Mutating a nanobody against the toxin RelE

The target was the addiction module toxin RelE from Gammaproteobacteria, with this sequence: MYTVRFSKKAEKALKKIDHVMRRRVLQKMENLTINPRNGPNIKTMQGFHNRYRYRIGDFRVVYEVIDSELVVWVLEADWRGNIY

The starting binder was this nanobody, numbered sequentially along its chain: EVQLVESGGGLVQPGGSLTLSCAASGFTLSTSPNAWYRQAPGKKRELVAGIFTDGSTVYMDSVKGRFTISRDNAKNSVYLQMNSLRAEDTAVYYCATIYRPNGERPVTTLGYDLWGQGTLVTVSS

Folding the sequences together gives this model.
Amino acid sequence: MYTVRFSKKAEKALKKIDHVMRRRVLQKMENLTINPRNGPNIKTMQGFHNRYRYRIGDFRVVYEVIDSELVVWVLEADWRGNIY
Amino acid sequence: EVQLVESGGGLVQPGGSLTLSCAASGFTLSTSPNAWYRQAPGKKRELVAGIFTDGSTVYMDSVKGRFTISRDNAKNSVYLQMNSLRAEDTAVYYCATIYRPNGERPVTTLGYDLWGQGTLVTVSS
Repeated sequence: MYTVRFSKKAEKALKKIDHVMRRRVLQKMENLTINPRNGPNIKTMQGFHNRYRYRIGDFRVVYEVIDSELVVWVLEADWRGNIY
Repeated sequence: EVQLVESGGGLVQPGGSLTLSCAASGFTLSTSPNAWYRQAPGKKRELVAGIFTDGSTVYMDSVKGRFTISRDNAKNSVYLQMNSLRAEDTAVYYCATIYRPNGERPVTTLGYDLWGQGTLVTVSS
């Protein structure tokens, strides 16, 4: 299974959202431990081979999949409008 | 004393069936996603089947319709029912989960991977 790890930037973003939304986001991210490349609302990012975006309601998570270490490295997390 | 213990592997003929079991001790299995992986000699370890906390499942294409993952919360165990076995299913099968110490979910990770020792399945005439 993939271990999901958070960058300092992503960790700070998750701490800023309300408790209920944070729990929901973390629960949805459990999919990434088994199936990090496929699922509803998961898209590849242009220009990157192993980088993905995952939309959870109006919240977006950007991560890389590192198969050699079985790690999902979460680079960014924020409200969808704030990233773009 | 946190561990996963697999059982149920063995030698079986093509077309036969086996049930693999994975018992968790020292933590609750149903609060985390669980999966079965397999590794054939000279091949990379691959996902076979997964079960999420909400009970939804995922399967690799080659086992769909033949294999079934299930979880028994009362026995703190996850199972892999393998039917219509083929020679290509020969592998060491591993149970895996995400372990969270003290039930906490730190914001630095969703938890740590925990693996069983594996159980060998051999499909041969």

All structures and outcomes below were computed rather than measured, so they are plausible but untested predictions.

Trial 1 made two mutations in the binder, F52Y in CDR2 and R105Y in CDR3. F52 had rested against target N31 and I34, while R105 lay on target L26 and formed a salt bridge with E30. The modelled interface improved, and the pair became the working design. Y52 kept the same neighbours. Y105 stretched along target R23, L26, Q27 and E30, hydrogen bonding to E30. Binder T31 gained a backbone hydrogen bond to target Q27 and binder V58 met target N35, although binder Y37 lost its bond to the backbone of target M1. An aromatic ring with a polar tip plausibly suited this helical face, but neither mutation could be credited separately.

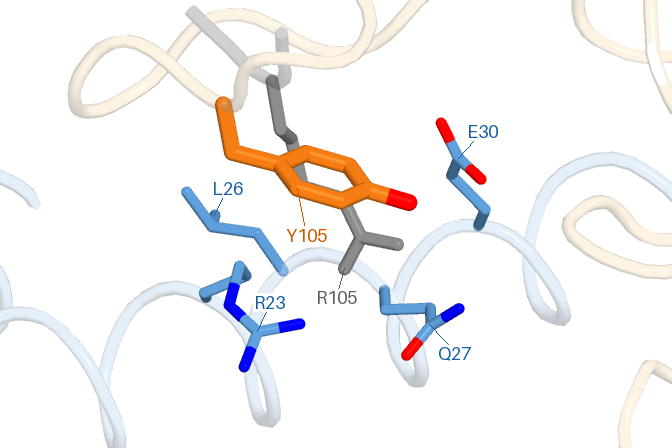
R105Y with the old binder laid onto the new pose, showing the old side chain in gray, the new one in orange and target R23, L26, Q27 and E30 in blue. Dashes in these pictures mark polar contacts in a single prediction; the text goes by what most predictions agree on, which may be fewer bonds.

Trial 2 introduced T53P in CDR2, where the threonine had only grazed target N31. The variant ranked higher, and the proline was carried forward. It made just as little contact with N31, so the contacts did not explain the gain. Proline restricts the backbone and may have steadied the loop in a useful shape.

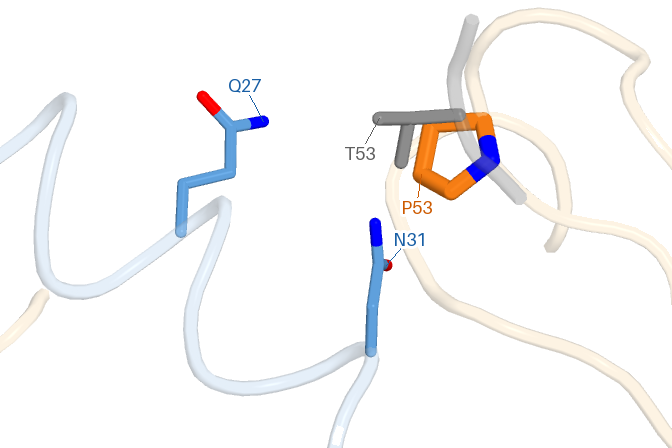
T53P beside target Q27 and N31.

In trial 3, I98L changed a CDR3 residue that sat against target M1, E30 and T33. Computed binding was essentially unchanged, and the working design kept isoleucine. Leucine touched the same residues, suggesting that this site accepted either branching pattern in a hydrophobic side chain of that size.

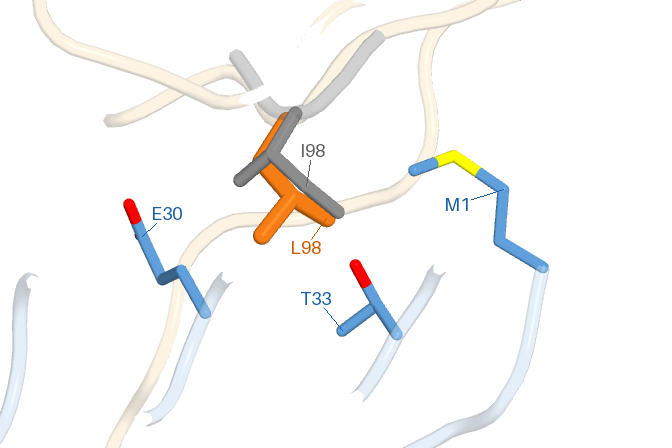
I98L among target M1, E30 and T33.

Trial 4 tried Y52W, at the tyrosine lying on target N31 and I34. The variant came out far behind in the prediction and was dropped. It could not be placed reliably on the target, leaving no new contacts to read. The larger indole may not have fitted where a single ring had.

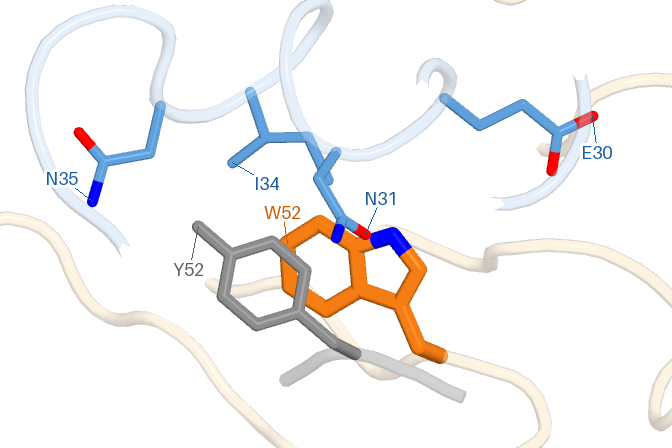
Y52W with target E30, N31, I34 and N35.

Trial 5 combined P33H and A35F in CDR1. Binder P33 had packed against target E30 and I34, and binder A35 against that same isoleucine. Computed binding fell sharply, and neither mutation was kept. No dependable arrangement of the complex emerged. Both changes put bulky rings where compact residues met the target, so crowding was a reasonable guess, though either might have been responsible.

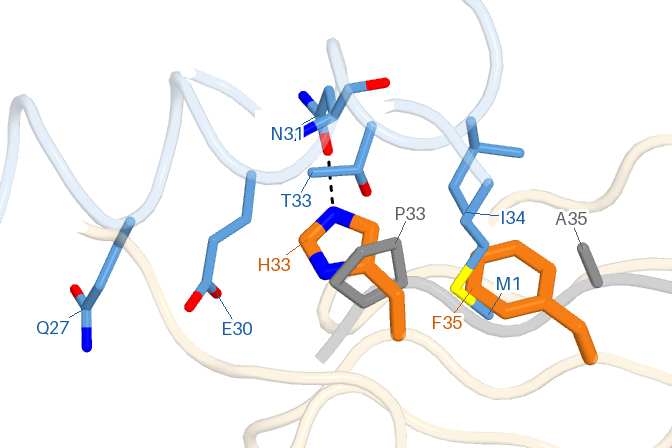
P33H and A35F near target E30, N31, T33 and I34.

Trial 6 made N34I in the binder's CDR1, where the asparagine had only brushed the target's I34. This design ranked lower, so asparagine stayed. The new isoleucine was equally marginal to the interface, and the contacts offered no explanation. The cost may have lain within the nanobody, in how this residue supported its neighbours.

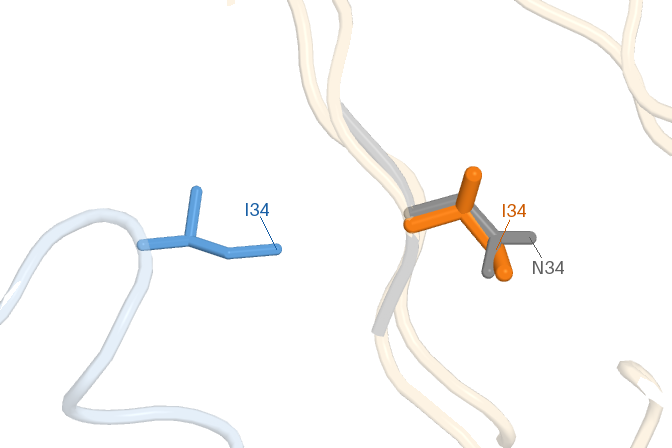
Binder mutation N34I beside the target's I34.

Trial 7 paired G103L with L110I in CDR3. G103 had scarcely reached target R23, whereas L110 nestled among target V4, F6, L26 and E30. The pair was predicted to bind far more weakly and was set aside. Its position on the target was uncertain. Isoleucine branches closer to the backbone and might have fitted poorly between the target's strand and helix, but losing a flexible glycine could equally have distorted the loop.

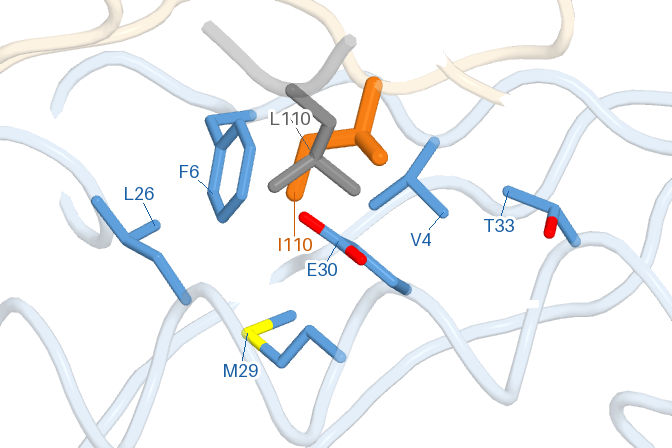
L110I among target V4, F6, L26, M29, E30 and T33.

Trial 8 brought together Y52F and the CDR3 mutation D113G. The tyrosine had contacted target N31 and I34, and the aspartate target M1. The modelled interface deteriorated greatly, and the working design stood. F52 retained the tyrosine's partners, while G113 merely skimmed target T3. Binder V58 lost target N35, and target E30 lost both its packing with binder I98 and its hydrogen bond from the backbone of binder G111. A new bond from binder T109 to the backbone of target V4, and contact between binder L110 and target M29, apparently did not compensate. Either mutation could have caused this rearrangement.

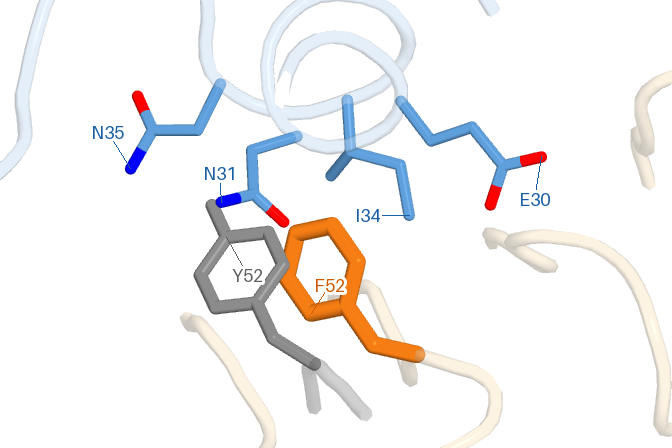
Y52F beside target E30, N31, I34 and N35.

In trial 9, S32R in CDR1 accompanied Y52S. Binder S32 had made only glancing contact with target E30, while Y52 leaned on target N31 and I34. The variant ranked far lower and was discarded. The model found no convincing placement for it. Serine would have removed the ring's packing surface, and arginine may have been too long for its site, but the effects could not be separated.

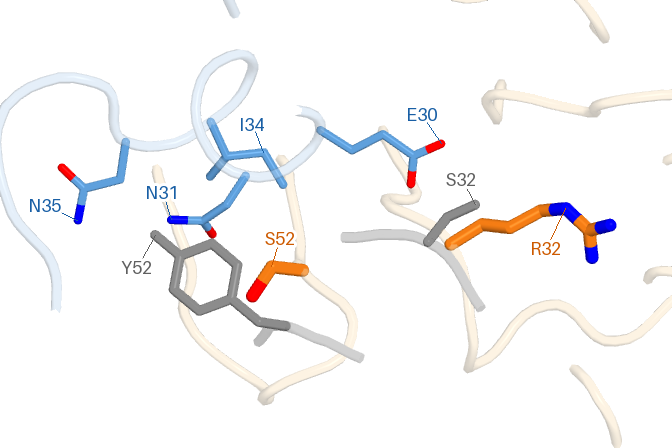
Y52S and S32R with target E30, N31, I34 and N35.

Trial 10 coupled Y52F, at the contact with target N31 and I34, to E104D, at a CDR3 glutamate that hardly touched target R23. Computed binding went down steeply, and both were rejected. There was no trustworthy complex to inspect. Another setback involving Y52F suggested that the tyrosine hydroxyl mattered, although shortening the glutamate might also have disturbed CDR3.

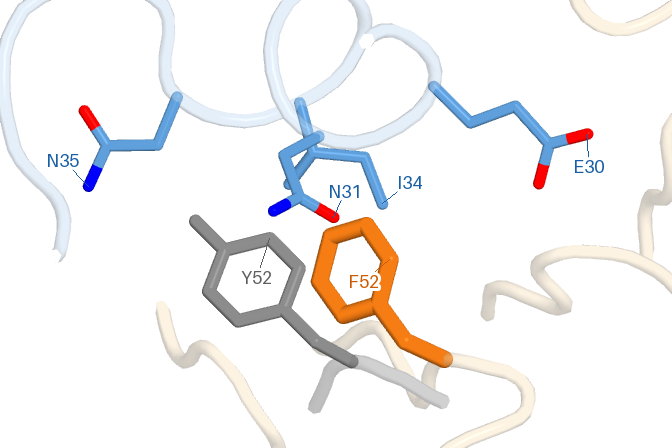
Y52F shown against target E30, N31, I34 and N35.

Trial 11 tested S32T and P53E, whose original residues had lightly touched target E30 and N31, respectively. The pair came out behind in the prediction and was not retained. T32 remained peripheral, but E53 packed against target Q27 and formed a salt bridge with K28. Binder D54 also paired with that lysine, and binder V107 reached target E11. Meanwhile, binder I98 and G111 lost their contacts with target E30. The added charge pairs may have been worth less than those contacts and the proline's rigidity.

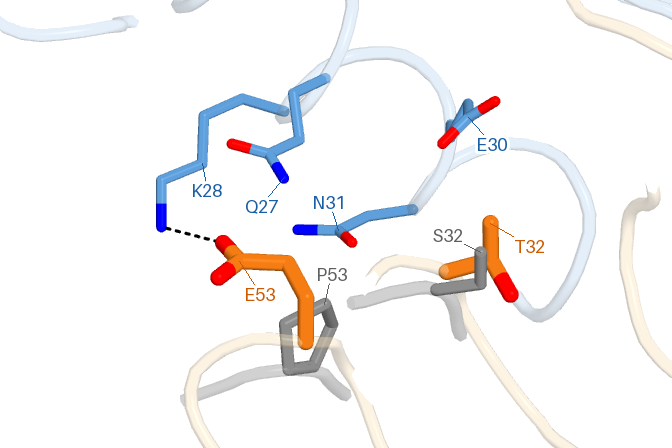
P53E and S32T near target Q27, K28, E30 and N31.

Trial 12 made I98E and E104L. Binder I98 had been lodged against target M1, E30 and T33, with binder E104 at the fringe of target R23. This variant was predicted to bind much more weakly and went no further. No reliable binding geometry was found. A partly buried carboxylate beside target E30 would probably be unfavourable, though a contribution from E104L could not be excluded.

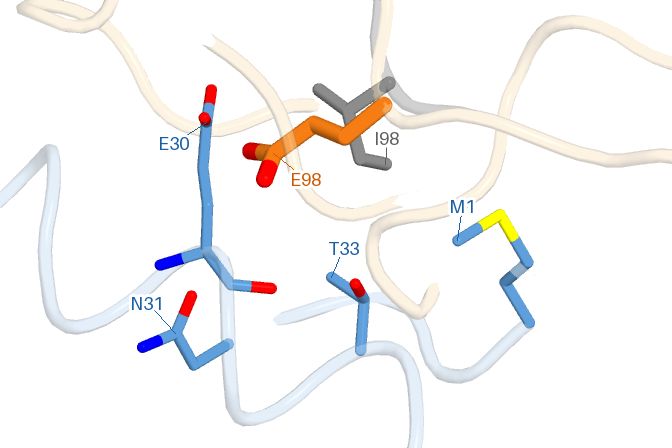
I98E with target M1, E30, N31 and T33, the variant laid onto the earlier design's pose.

Trial 13 combined Y52F with D113A, changing the ring on target N31 and I34 and the aspartate on target M1. It ranked far below the working design, which stayed as it was. Both new residues kept those partners. Binder Y37 and T109 gained bonds to the target backbone at M1 and V4, and binder L110 reached target M29. As in trial 8, however, binder V58 parted from target N35, and binder I98 and G111 lost their interactions with target E30. The repeated pattern cast suspicion on Y52F, but both trials had also removed the aspartate.

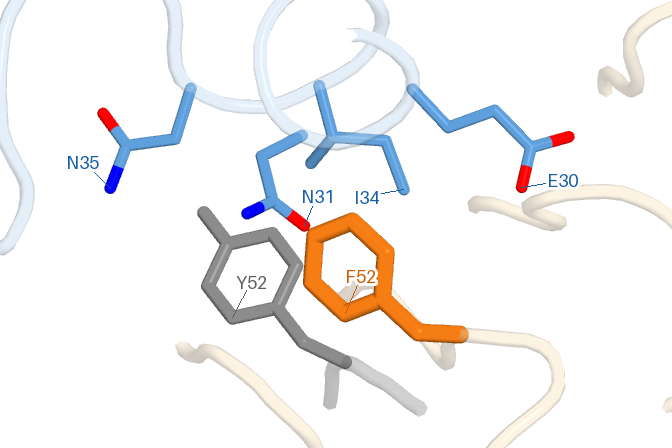
Y52F and the surrounding target residues E30, N31, I34 and N35.

Trial 14 introduced D113Q alone, replacing the aspartate that lay against target M1. Computed binding went up, and glutamine joined the working design. Q113 preserved that packing and added hydrogen bonds to the backbone of target M1 and Y2, while binder L110 picked up target M29. Glutamine is longer than aspartate and can donate as well as accept hydrogen bonds, which probably let it engage the exposed backbone at the target's N terminus.

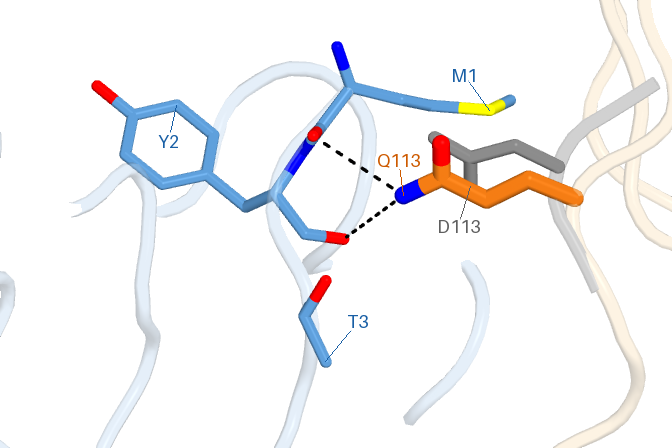
D113Q beside target M1, Y2 and T3.

In trial 15, I98K replaced an isoleucine that now contacted target E30 and T33. The modelled interface deteriorated, and isoleucine was retained. Lysine touched both residues and target M1, but formed no salt bridge with E30. Binder Q113 lost its bond to target Y2, and binder T108 its contact with target L14. Together with the leucine and glutamate variants, this suggested a preference for an uncharged, hydrophobic side chain despite the acid nearby.

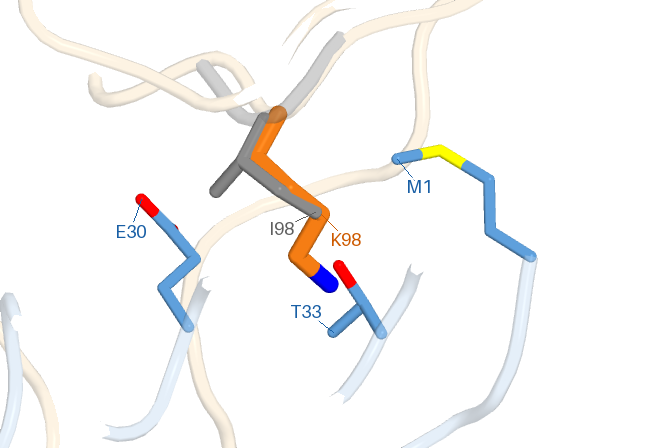
I98K among target M1, E30 and T33.

Trial 16 made G50I in CDR2, where glycine had been just within reach of target I34. The variant fell far behind in the prediction and was dropped. I50 packed against target I34 and N35, and binder V107 gained target E11 and L14. But binder Y52 lost target I34, binder V58 lost target N35, and binder Y105 lost its hydrogen bond to target E30. The new side chain seemed to displace its neighbours, implying that glycine had left room for the target to approach.

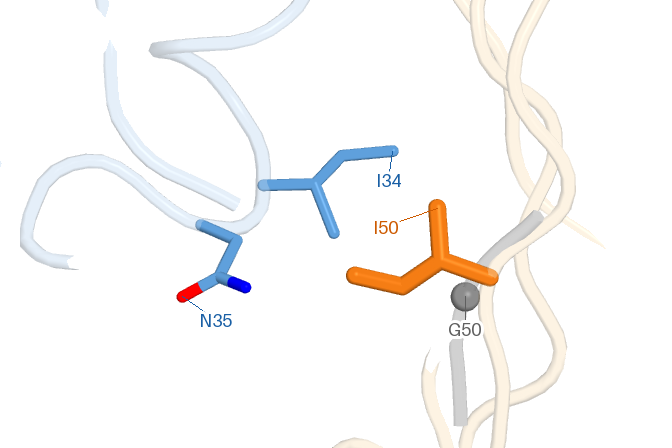
G50I next to target I34 and N35.

Trial 17 tried Q113W. The glutamine had rested on target M1 and bonded to the backbone of M1 and Y2. Computed binding dropped markedly, so glutamine remained. Tryptophan kept the bond to Y2 and covered target M1, T33 and I34, but lacked the bond to M1. Binder A96 lost target M1, and binder Y105 switched its hydrogen bond from target E30 to Q27. Binder V107 replaced T108 against target E11, and binder L110 gained a backbone bond with target V4. The large ring probably shifted CDR3 into a less favourable seat, despite its own broader contact.

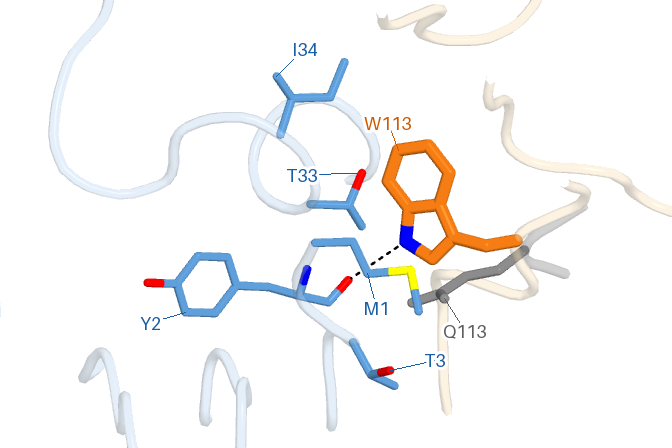
Q113W with target M1, Y2, T3, T33 and I34.

Trial 18 tested P53N, at the proline that only skirted target N31. The design was predicted to bind more weakly, and proline was kept. N53 made a hydrogen bond to the backbone of target Q27, but binder T31 lost its own bond to that residue. Binder V58 and T108 also came away from target N35 and L14, respectively. With threonine, glutamate and asparagine variants all ranking below their proline counterparts, loop shape appeared more important here than direct contact.

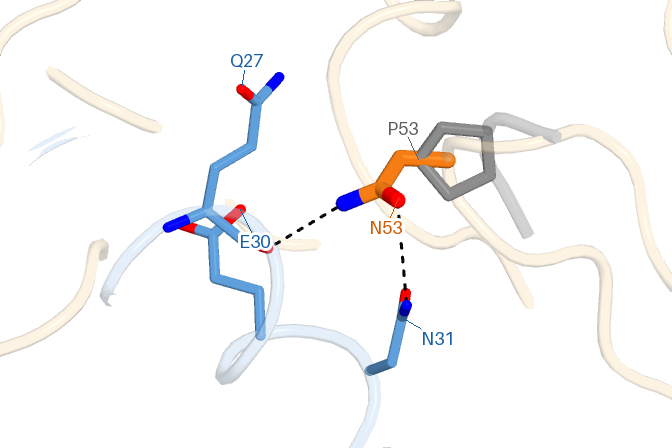
P53N near target Q27, E30 and N31.

Trial 19 paired S32R with G50E, at positions that had made faint contact with target E30 and I34, respectively. The variant ranked much lower, leaving the working design unchanged. The model could not settle on a bound arrangement. Glutamate may have crowded position 50 as isoleucine seemed to, but S32R had also been part of an earlier large setback, and the blame could not be assigned.

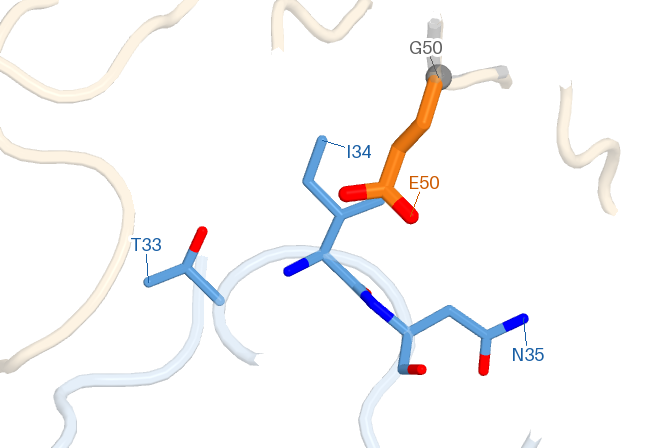
G50E with target T33, I34 and N35, the variant laid onto the earlier design's pose.

The best design overall came from trial 14 and carried F52Y, T53P, R105Y and D113Q. It ranked far above the starting nanobody, and its interface was predicted with confidence.

Its sequence was: EVQLVESGGGLVQPGGSLTLSCAASGFTLSTSPNAWYRQAPGKKRELVAGIYPDGSTVYMDSVKGRFTISRDNAKNSVYLQMNSLRAEDTAVYYCATIYRPNGEYPVTTLGYQLWGQGTLVTVSS

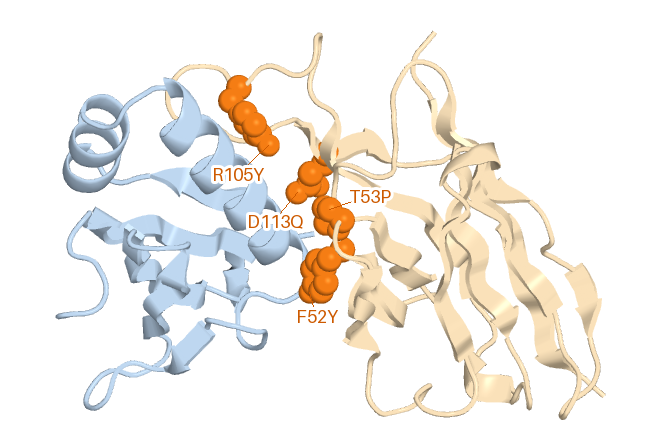
The whole final complex, with the target in pale blue, the binder in pale orange and the side chains that differ from the start as orange spheres.

The predictions favoured a binder that covered the target's helical surface from R23 to I34 while also holding its N terminus. CDR3 supplied much of this. Binder Y105 laid a ring along the helix and hydrogen bonded to target E30, which also received a salt bridge from binder R100 and a backbone bond from binder G111. Binder L110 filled the space among target V4, L26, M29 and E30, while binder V107 and T108 extended the contact to target E11, L14 and K15. At binder position 98, isoleucine and leucine served about equally. Glutamine did best of the residues tried at 113, bonding to the target backbone as binder Y37, A96 and W115 gathered around target M1.

Around target I34, the predictions favoured compact binder residues at P33, A35 and G50, flanked by L47 and Y52, with asparagine retained at binder position 34 and proline at 53. Every variant that gave up Y52 ranked far lower, although only tryptophan was tested there alone. The changes to avoid were added bulk at binder positions 50, 52 and 113, charge at 98 and, less certainly, large side chains at 32, 33 and 35. New contacts, even salt bridges, generally failed to raise computed binding when the binder's existing hold on target E30 or N35 was loosened along with them.